# Editing a nanobody against a plasmid stabilization system protein

The target is a plasmid stabilization system protein from Verrucomicrobiota.

Target sequence: MIRELLRSDYFAADFEIAYAWYWRTAGESIARRYLEAVIRSVESLQRIPGQGRPRYFSHPELADIRSWRVAPPFDAHLVFYRCSENAVLLFRLLHGRRNLPSRLLEPPSAD

Starting nanobody, numbered sequentially along the chain: QVQLQESGGGLVQAGGSLRLSCTTSGFRSFPVISSWFRQAPGEEREFVGAILDVVGLTDYADSVKGRFTISRDNAKNTFYLQMNSLKTEDTAVYYCARTKGGLRRERAAVWGQGTQVTVSS

Predicted complex (target, then binder):
């Protein structure tokens, strides 16, 4: 069974902010490897959506969220997603684990 | 799913300008890199330039740097290629694409149908 892979606008912005950061600070080659790692990681979730870690945040908008690490060496980045019988919805892509409930709810920001 | 439609091609004199448009429709999938490629007769398709949809980071092939500019209008689901100081070497079919390989890579997930640009001397 192949689930549809969907993404929120926030996920897309999270990705582009991180990709541009790698591009500016480490160059095209590293940014490309980050893109490839994110692609591999989300395709793995499409095949096996249950492999991610369930997250139990109290906020109602964060119910039924799972997290999954981006493939090494980018494993400080976490994919937050939901899944159903028919789809995997990519919700956020965040670096690090501090203040996750707040950061999951805030709009993407390139400081 | 995702569909791409180019427009704006035509005949233009060398030194002139032309603006191509690419309108996207359907579901926006990941990744979200928008690109232009071109193919002259008898040659392989070559990268022209790319843009990230949200943050607007761009990159260009060396042969077009300083002459071509990519921009986007996300409200219209459209991105553009502004071509200035056109040369006869720029004559090609121009394709828009959504690509998987980063800003410089040619591996497209979805291609448009192409629009002809002809630069006369």
């Amino acid at each position: 069974m192949i689930r549809e892979l969907l993404r929120s606008d926030y996920f897309a912005a999270d990705f582009e902010i991180a990709y541009a950061w790698y591009w500016r600070t480490a160059g095209e080659s590293i940014a490309r490897r980050y893109l490839e790692a994110v692609i591999r990681s989300v395709e793995s979730l499409q095949r096996i959506p249950g492999q991610g870690r369930p997250r139990y945040f109290s906020h109602p908008e964060l119910a039924d969220i799972r997290s999954w690490r981006v493939a090494p060496p980018f494993d400080a980045h976490l994919v937050f997603y939901r899944c159903s019988e028919n789809a995997v919805l990519l919700f956020r892509l965040l670096h690090g684990r501090r203040n996750l409930p707040s950061r999951l709810l805030e709009p993407p920001s390139a400081d | 799913q995702v569909q791409l439609q180019e427009s704006g091609g035509g005949l233009v004199q060398a030194g002139g300008s032309l603006r191509l448009s690419c309108t996207t429709s359907g579901f926006r999938s990941f990744p979200v890199i928008s690109s232009w490629f071109r193919q002259a007769p008898g040659e392989e398709r070559e990268f022209v330039g790319a843009i990230l949809d949200v943050v607007g980071l761009t990159d260009y092939a060396d042969s077009v740097k300083g002459r071509f500019t990519i921009s986007r209008d996300n409200a219209k689901n459209t991105f553009y290629l502004q071509m200035n100081s056109l040369k006869t070497e720029d004559t090609a079919v121009y394709y828009c694409a959504r690509t998987k390989g980063g800003l410089r890579r040619e591996r497209a997930a979805v291609w448009g149908q192409g629009t002809q640009v002809t630069v006369s001397s």

All structures and binding outcomes here are computed predictions, not measurements.

## G to S at position 102

Q: The binder's G102, in CDR3, grazes target Y19 and L35. Should a serine variant bind worse than the starting design?

A: Yes, it is predicted to bind far worse, so the starting design remains the running best. No reliable binding pose emerges. The site may lack room for a side chain, or the loop may need glycine's backbone freedom.

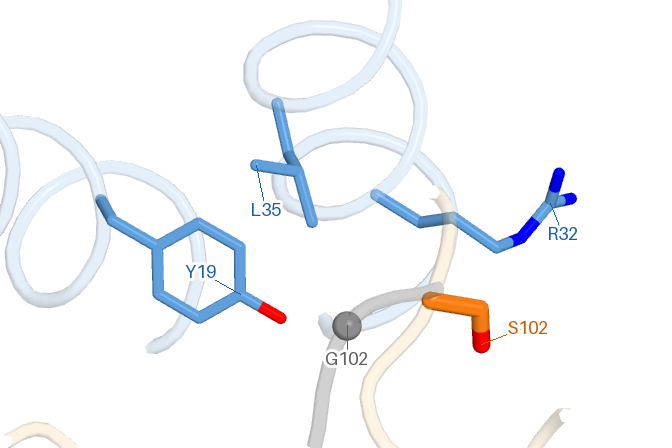
G to S at position 102 near target Y19, R32 and L35, with the old side chain gray, the new one orange and target residues blue. Here and below, any dashes link polar atoms that lie close in one sampled model; some don't hold up in repeat predictions, and the text doesn't count them.

## P to L at position 31, G to S at position 56

Q: The binder's P31, in CDR1, rests on target I39, while G56 in CDR2 makes no lasting contact. Do leucine and serine here tend to improve or spoil binding?

A: They spoil predicted binding badly, leaving the pose uncertain. Proline and glycine both influence backbone shape, so either replacement could distort its loop.

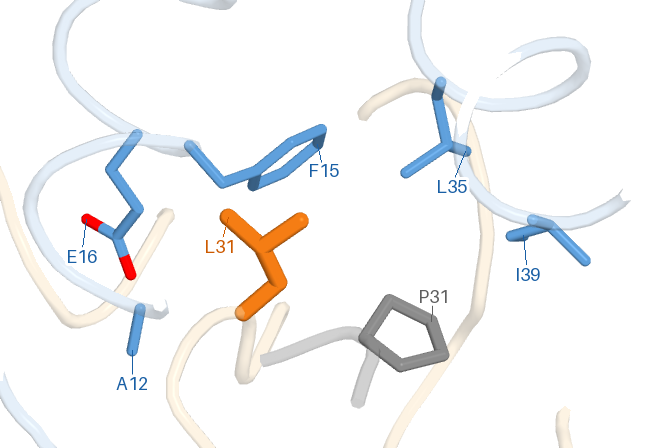
P to L at position 31, overlaid on the earlier pose, with target F15, L35 and I39.

## R to K at position 104

Q: The binder's R104, in CDR3, only brushes target E28. Is binding up, down or flat with lysine?

A: Sharply down in the prediction, with no convincing pose. The charge is preserved, and such a faint contact does not explain the loss.

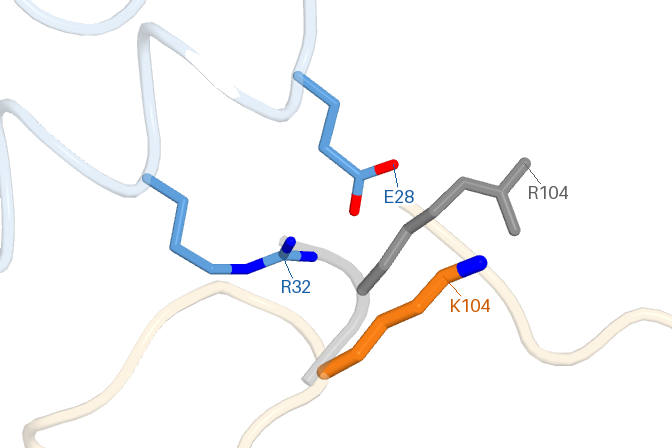
R to K at position 104, with target E28 and R32.

## F to I at position 30, L to M at position 103

Q: The binder's F30, in CDR1, lies against target F11, F15, V38 and I39. Its L103, in CDR3, contacts target Y19 and W23 and makes a backbone hydrogen bond to Y19. Is moving to isoleucine and methionine harmful or helpful?

A: Helpful, according to the prediction, and both replacements enter the running best. M103 keeps leucine's contacts, while I30 only skims target L5 and V42. Elsewhere, binder S29 gains contact with target L5, P31 with target F15 and I33 with target Y19, and binder R98 is no longer close to the like-charged target R7.

A smaller residue at 30 may let CDR1 settle more evenly, or flexible methionine may fit the aromatic rings better. Neither replacement can take the credit alone.

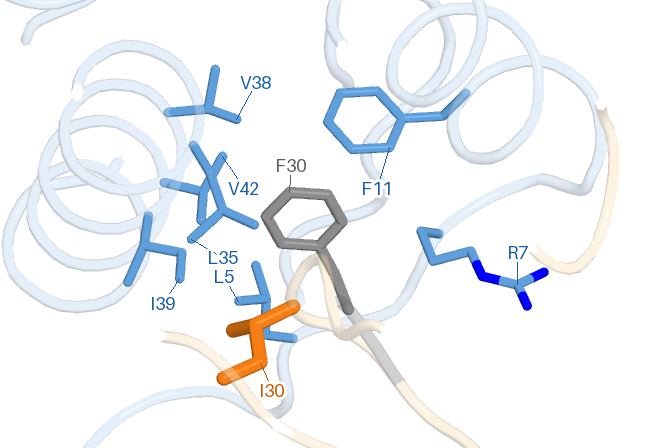
F to I at position 30, with target L5, F11, V38, I39 and V42.

## G to L at position 102, R to Y at position 105

Q: In the binder's CDR3, G102 lightly touches target Y19, R32 and L35, and R105 leans on target R32 despite their shared charge. Could leucine and tyrosine weaken the interaction?

A: Yes, they are expected to weaken it greatly, and no pose is dependable. Since serine at 102 is already poorly tolerated, losing glycine is a plausible cause. The tyrosine's own effect is unknown.

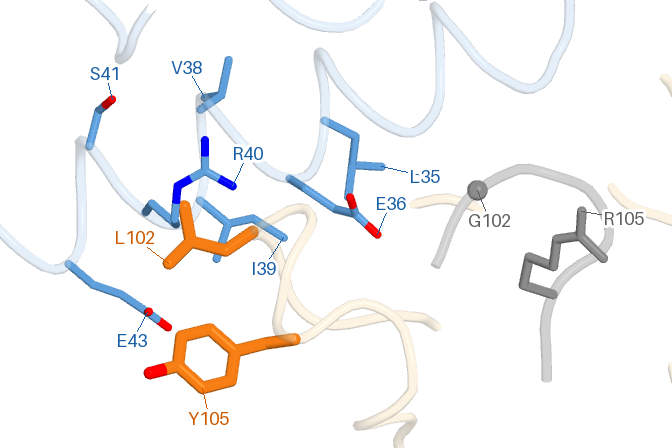
G to L at position 102 and R to Y at position 105, overlaid on the earlier pose, with target L35, E36 and I39.

## S to Y at position 29, L to W at position 52

Q: The binder's S29, in CDR1, touches target L5, and L52 in CDR2 sits against target E16 and Y19. What is the expected affinity change with tyrosine and tryptophan?

A: A large decrease. The binder adopts a different pose, with Y29 against target L6, R7, S8 and L89, and W52 against target V42. One or both rings are probably too bulky for the original arrangement.

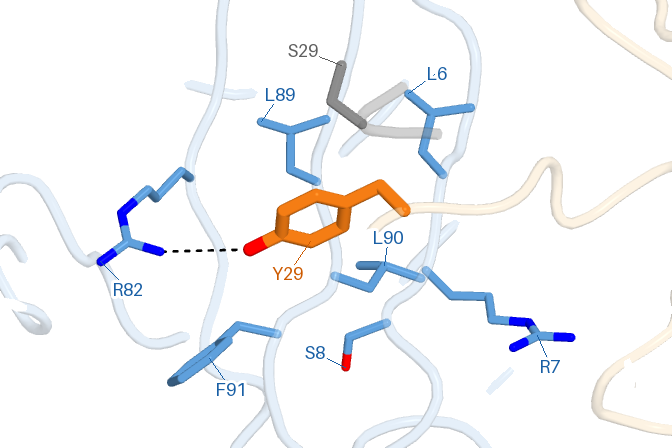
S to Y at position 29, with the old binder overlaid on the new pose beside target L6, R7, S8 and L89.

## L to K at position 52, V to K at position 54

Q: The binder's L52 contacts target E16 and Y19. Its CDR2 neighbor V54 contacts target A13 and E16, with a backbone hydrogen bond to E16. Should a variant with two lysines bind worse than the running best?

A: Yes, far worse by prediction, with no settled pose. Lysine looks attractive beside a glutamate, but these positions seem to need nonpolar packing, and partly burying charges can be costly.

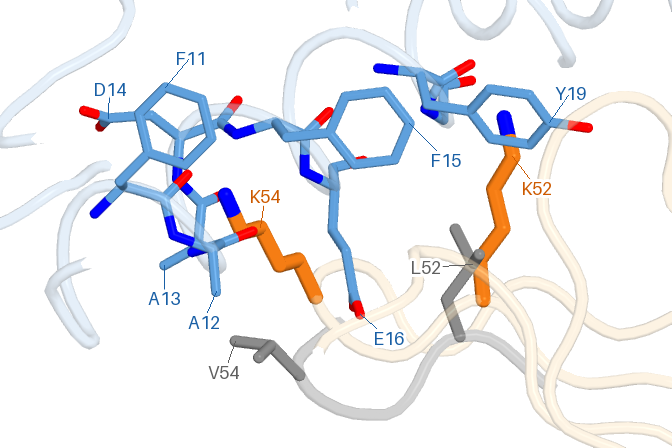
L to K at position 52 and V to K at position 54, overlaid on the earlier pose, with target A13, E16 and Y19.

## R to P at position 105

Q: The binder's R105 lies against target R32, positive beside positive. Does proline tend to improve or spoil binding?

A: It tends to spoil modelled binding. P105 makes no consistent target contact. Arginine's packing may be worth more than the repulsion costs, or proline may strain CDR3.

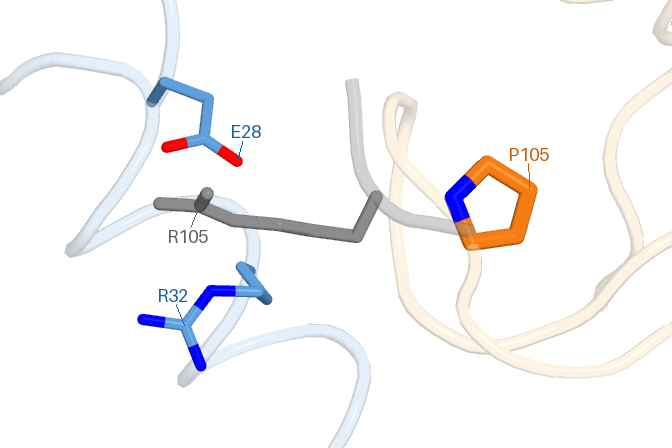
R to P at position 105, with target E28 and R32.

## S to F at position 29, D to K at position 53

Q: The binder's S29 touches target L5. Its D53, in CDR2, makes a backbone hydrogen bond to target E16, bringing two negative charges close. Is binding up, down or flat with phenylalanine and lysine?

A: Down, as computed. F29 contacts target L6 instead, K53 keeps the backbone bond, and binder R28 is no longer close to target R7's charge. The charges look better matched, so the cost may come from bulk at 29, though this variant cannot separate the replacements.

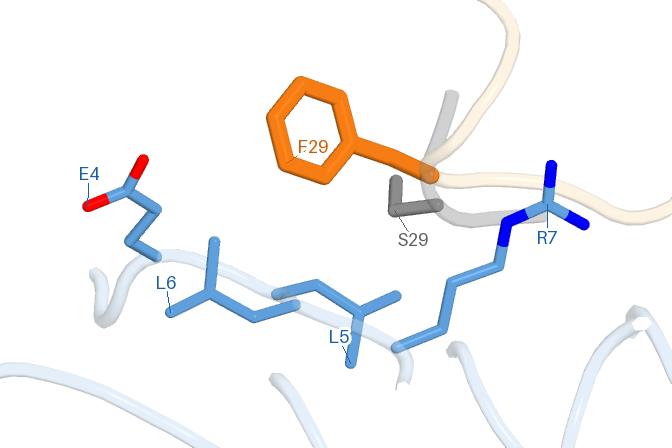
S to F at position 29, with target L5, L6 and R7.

## R to K at position 28, G to L at position 101

Q: The binder's R28, in CDR1, has a backbone hydrogen bond to the like-charged target R7. Its G101, in CDR3, grazes target E28 and R32. Are lysine and leucine harmful or helpful?

A: Very harmful, the prediction suggests, and the binder cannot be placed with confidence. Leucine is the more drastic change and may crowd or reshape CDR3.

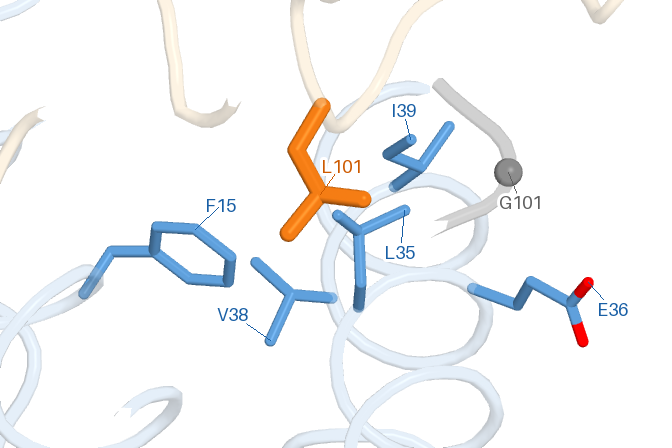
G to L at position 101, overlaid on the earlier pose, with target L35, E36 and I39.

## F to Y at position 27, V to I at position 55

Q: The binder's F27, in CDR1, rests on target L6. Its V55, in CDR2, contacts target E16 and I17, with a backbone hydrogen bond to E16. Could tyrosine and isoleucine weaken the interaction?

A: Unlikely; predicted binding stays similar, and neither replacement is kept. Y27 still contacts target L6 and adds a hydrogen bond to target R7's backbone. I55 holds on to target E16 but loses I17, and binder D53 no longer sits close to E16's charge. Small gains and losses may cancel.

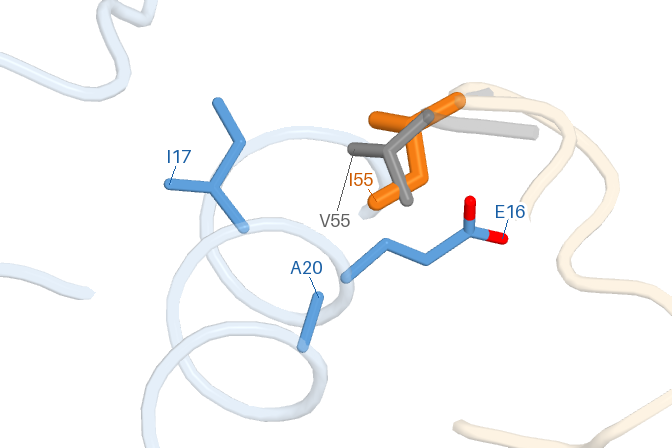
V to I at position 55, with target E16, I17 and A20.

## F to L at position 27, K to F at position 100

Q: The binder's F27 contacts target L6, while K100 in CDR3 just reaches target L35 and I39. What is the expected affinity change with leucine and phenylalanine?

A: A steep decrease, with no trustworthy pose. Position 27 may need the ring that phenylalanine and tyrosine share, or a rigid ring may not fit at 100.

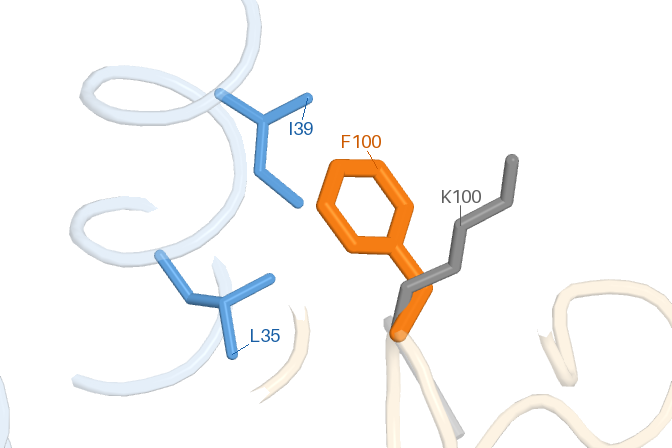
K to F at position 100, overlaid on the earlier pose, with target L35 and I39.

## I to L at position 30, R to F at position 107

Q: The binder's I30 skims target L5 and V42, and R107 in CDR3 forms a salt bridge with target E36. Should a leucine and phenylalanine variant bind worse than the running best?

A: Yes, it is predicted to be much worse, and its pose is unresolved. Phenylalanine cannot make the salt bridge, which is a plausible cause, although the new shape at 30 may contribute.

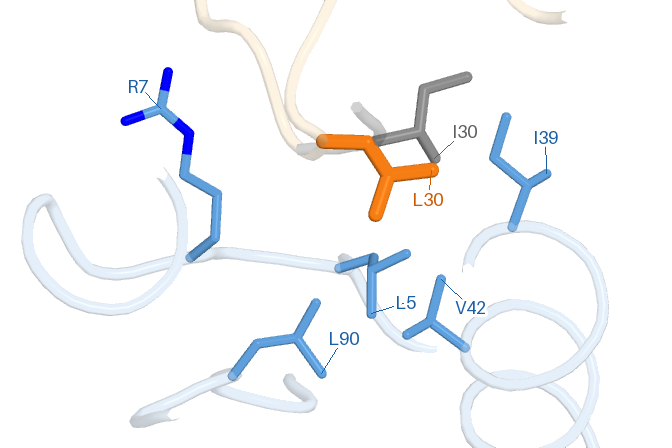
I to L at position 30, with target L5, I39 and V42.

## R to K at position 28

Q: The binder's R28 sits near target R7's positive charge and makes a backbone hydrogen bond to that residue. Does lysine alone tend to improve or spoil binding?

A: It seems to do neither in the prediction, so the running best is unchanged. K28 lies against target R7 without the hydrogen bond. This tolerance points to leucine at 101 as the likely problem in the earlier pair.

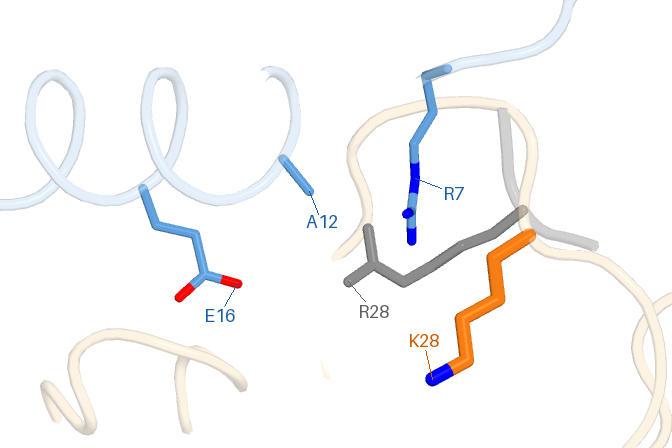
R to K at position 28, with target R7, A12 and E16.

## R to K at position 28, I to T at position 33

Q: The binder's R28 bonds to target R7, and I33, also in CDR1, nestles against target Y19 and L35. Is binding up, down or flat with lysine and threonine?

A: Far down, as modelled, with no clear pose. Because lysine alone is neutral, threonine is the likely cause. Smaller and more polar, it probably covers this hydrophobic patch poorly.

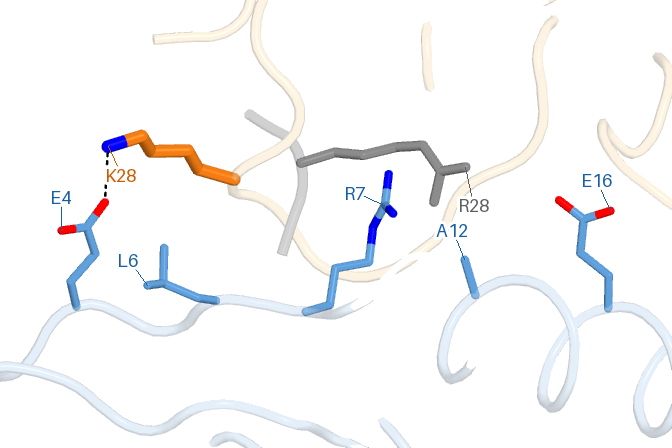
R to K at position 28, with target E4, L6 and R7.

## G to I at position 102

Q: The binder's G102 makes glancing contact with target Y19, R32 and L35. Is isoleucine harmful or helpful?

A: Strongly harmful to predicted binding, and no pose is reliable. A small polar side chain and a larger hydrophobic one both fare badly as single replacements, suggesting that the site needs glycine's size or flexibility.

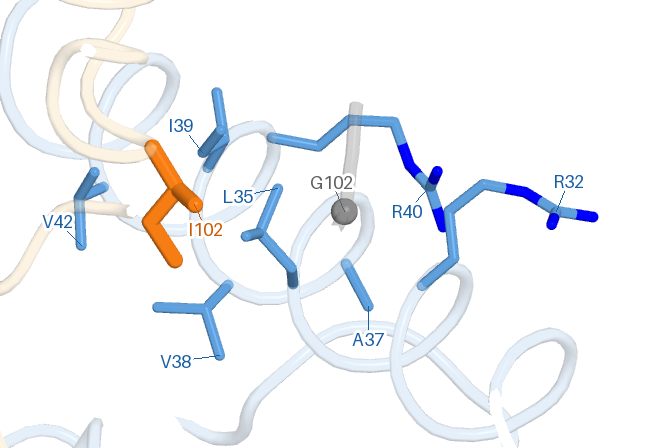
G to I at position 102, overlaid on the earlier pose, with target R32, L35 and I39.

## R to Y at position 28

Q: The binder's R28 pairs a backbone hydrogen bond to target R7 with an awkward closeness of positive charges. Could tyrosine weaken the interaction?

A: Unlikely; it is predicted to strengthen it, and this variant becomes the running best. Y28 only brushes target R7, but binder S29 gains contacts with target L6 and R7, and binder P31 with target V38. Removing the positive charge, which lysine retains, may let CDR1 settle closer to the target.

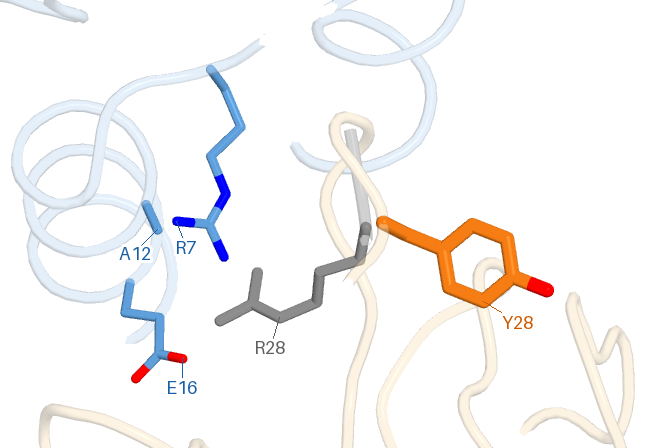
R to Y at position 28, with target R7, A12 and E16.

## V to W at position 55

Q: The binder's V55 sits against target E16 and I17 and makes a backbone hydrogen bond to E16. What is the expected affinity change with tryptophan?

A: A large decrease, with no credible pose. Isoleucine is tolerated here in an earlier pair, but tryptophan's much larger ring system may push CDR2 off the target helix.

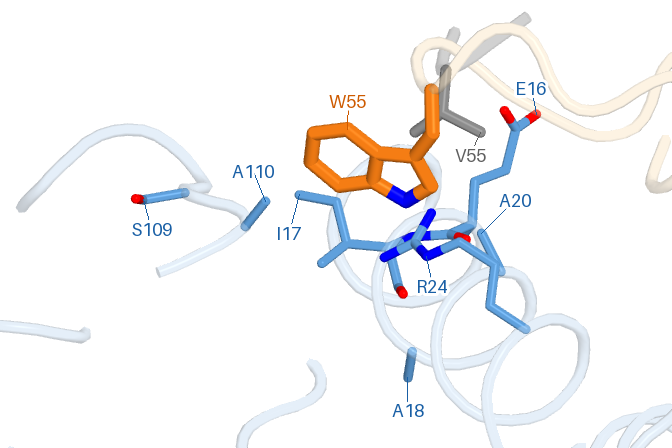
V to W at position 55, overlaid on the earlier pose, with target E16, I17 and A20.

## The final design and what this target wants

The overall best carries R to Y at position 28, F to I at position 30 and L to M at position 103. It is predicted to bind far better than the starting design, with moderate confidence in the modelled interface.

Final sequence: QVQLQESGGGLVQAGGSLRLSCTTSGFYSIPVISSWFRQAPGEEREFVGAILDVVGLTDYADSVKGRFTISRDNAKNTFYLQMNSLKTEDTAVYYCARTKGGMRRERAAVWGQGTQVTVSS

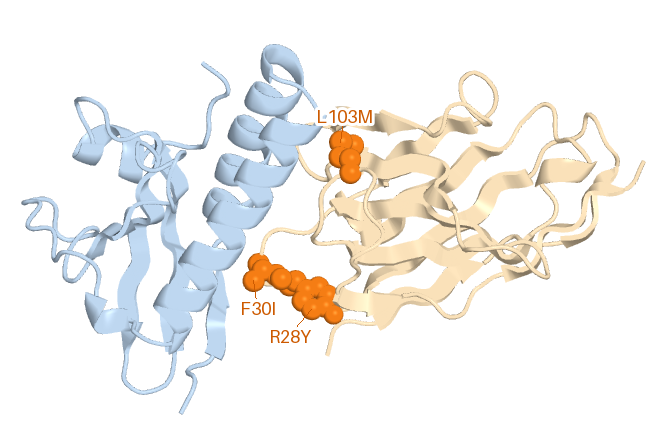
The whole final complex, with the target pale blue, the binder pale orange and side chains that differ from the start as orange spheres.

The predictions favor a close fit along the target helix bearing E16, Y19 and W23. Binder L52, V54, V55 and L57 supply modestly sized nonpolar side chains, positions 53 to 55 make backbone hydrogen bonds to target E16, and binder D59 meets target W23. Variants that put lysine or tryptophan into this loop all fare worse, though most carry two replacements.

In CDR1, the predictions favor an aromatic residue at 27, uncharged tyrosine at 28 and a small serine at 29, beside the target strand from L5 to R7. Binder P31 covers target F15, V38 and I39, and position 33 appears to need a hydrophobic side chain against target Y19 and L35. Isoleucine at 30 is favored together with methionine at 103, which lies against target Y19 and W23.

Elsewhere in CDR3, the predictions favor glycine at 101 and 102 and arginine at 104, 105 and probably 107. In the final model, binder R105 forms a salt bridge with target E28 while still touching target R32, so a nearby like charge is not reason enough to remove a residue. The changes to avoid are adding side chains at those glycines, crowding CDR2 and making the hydrophobic contacts polar.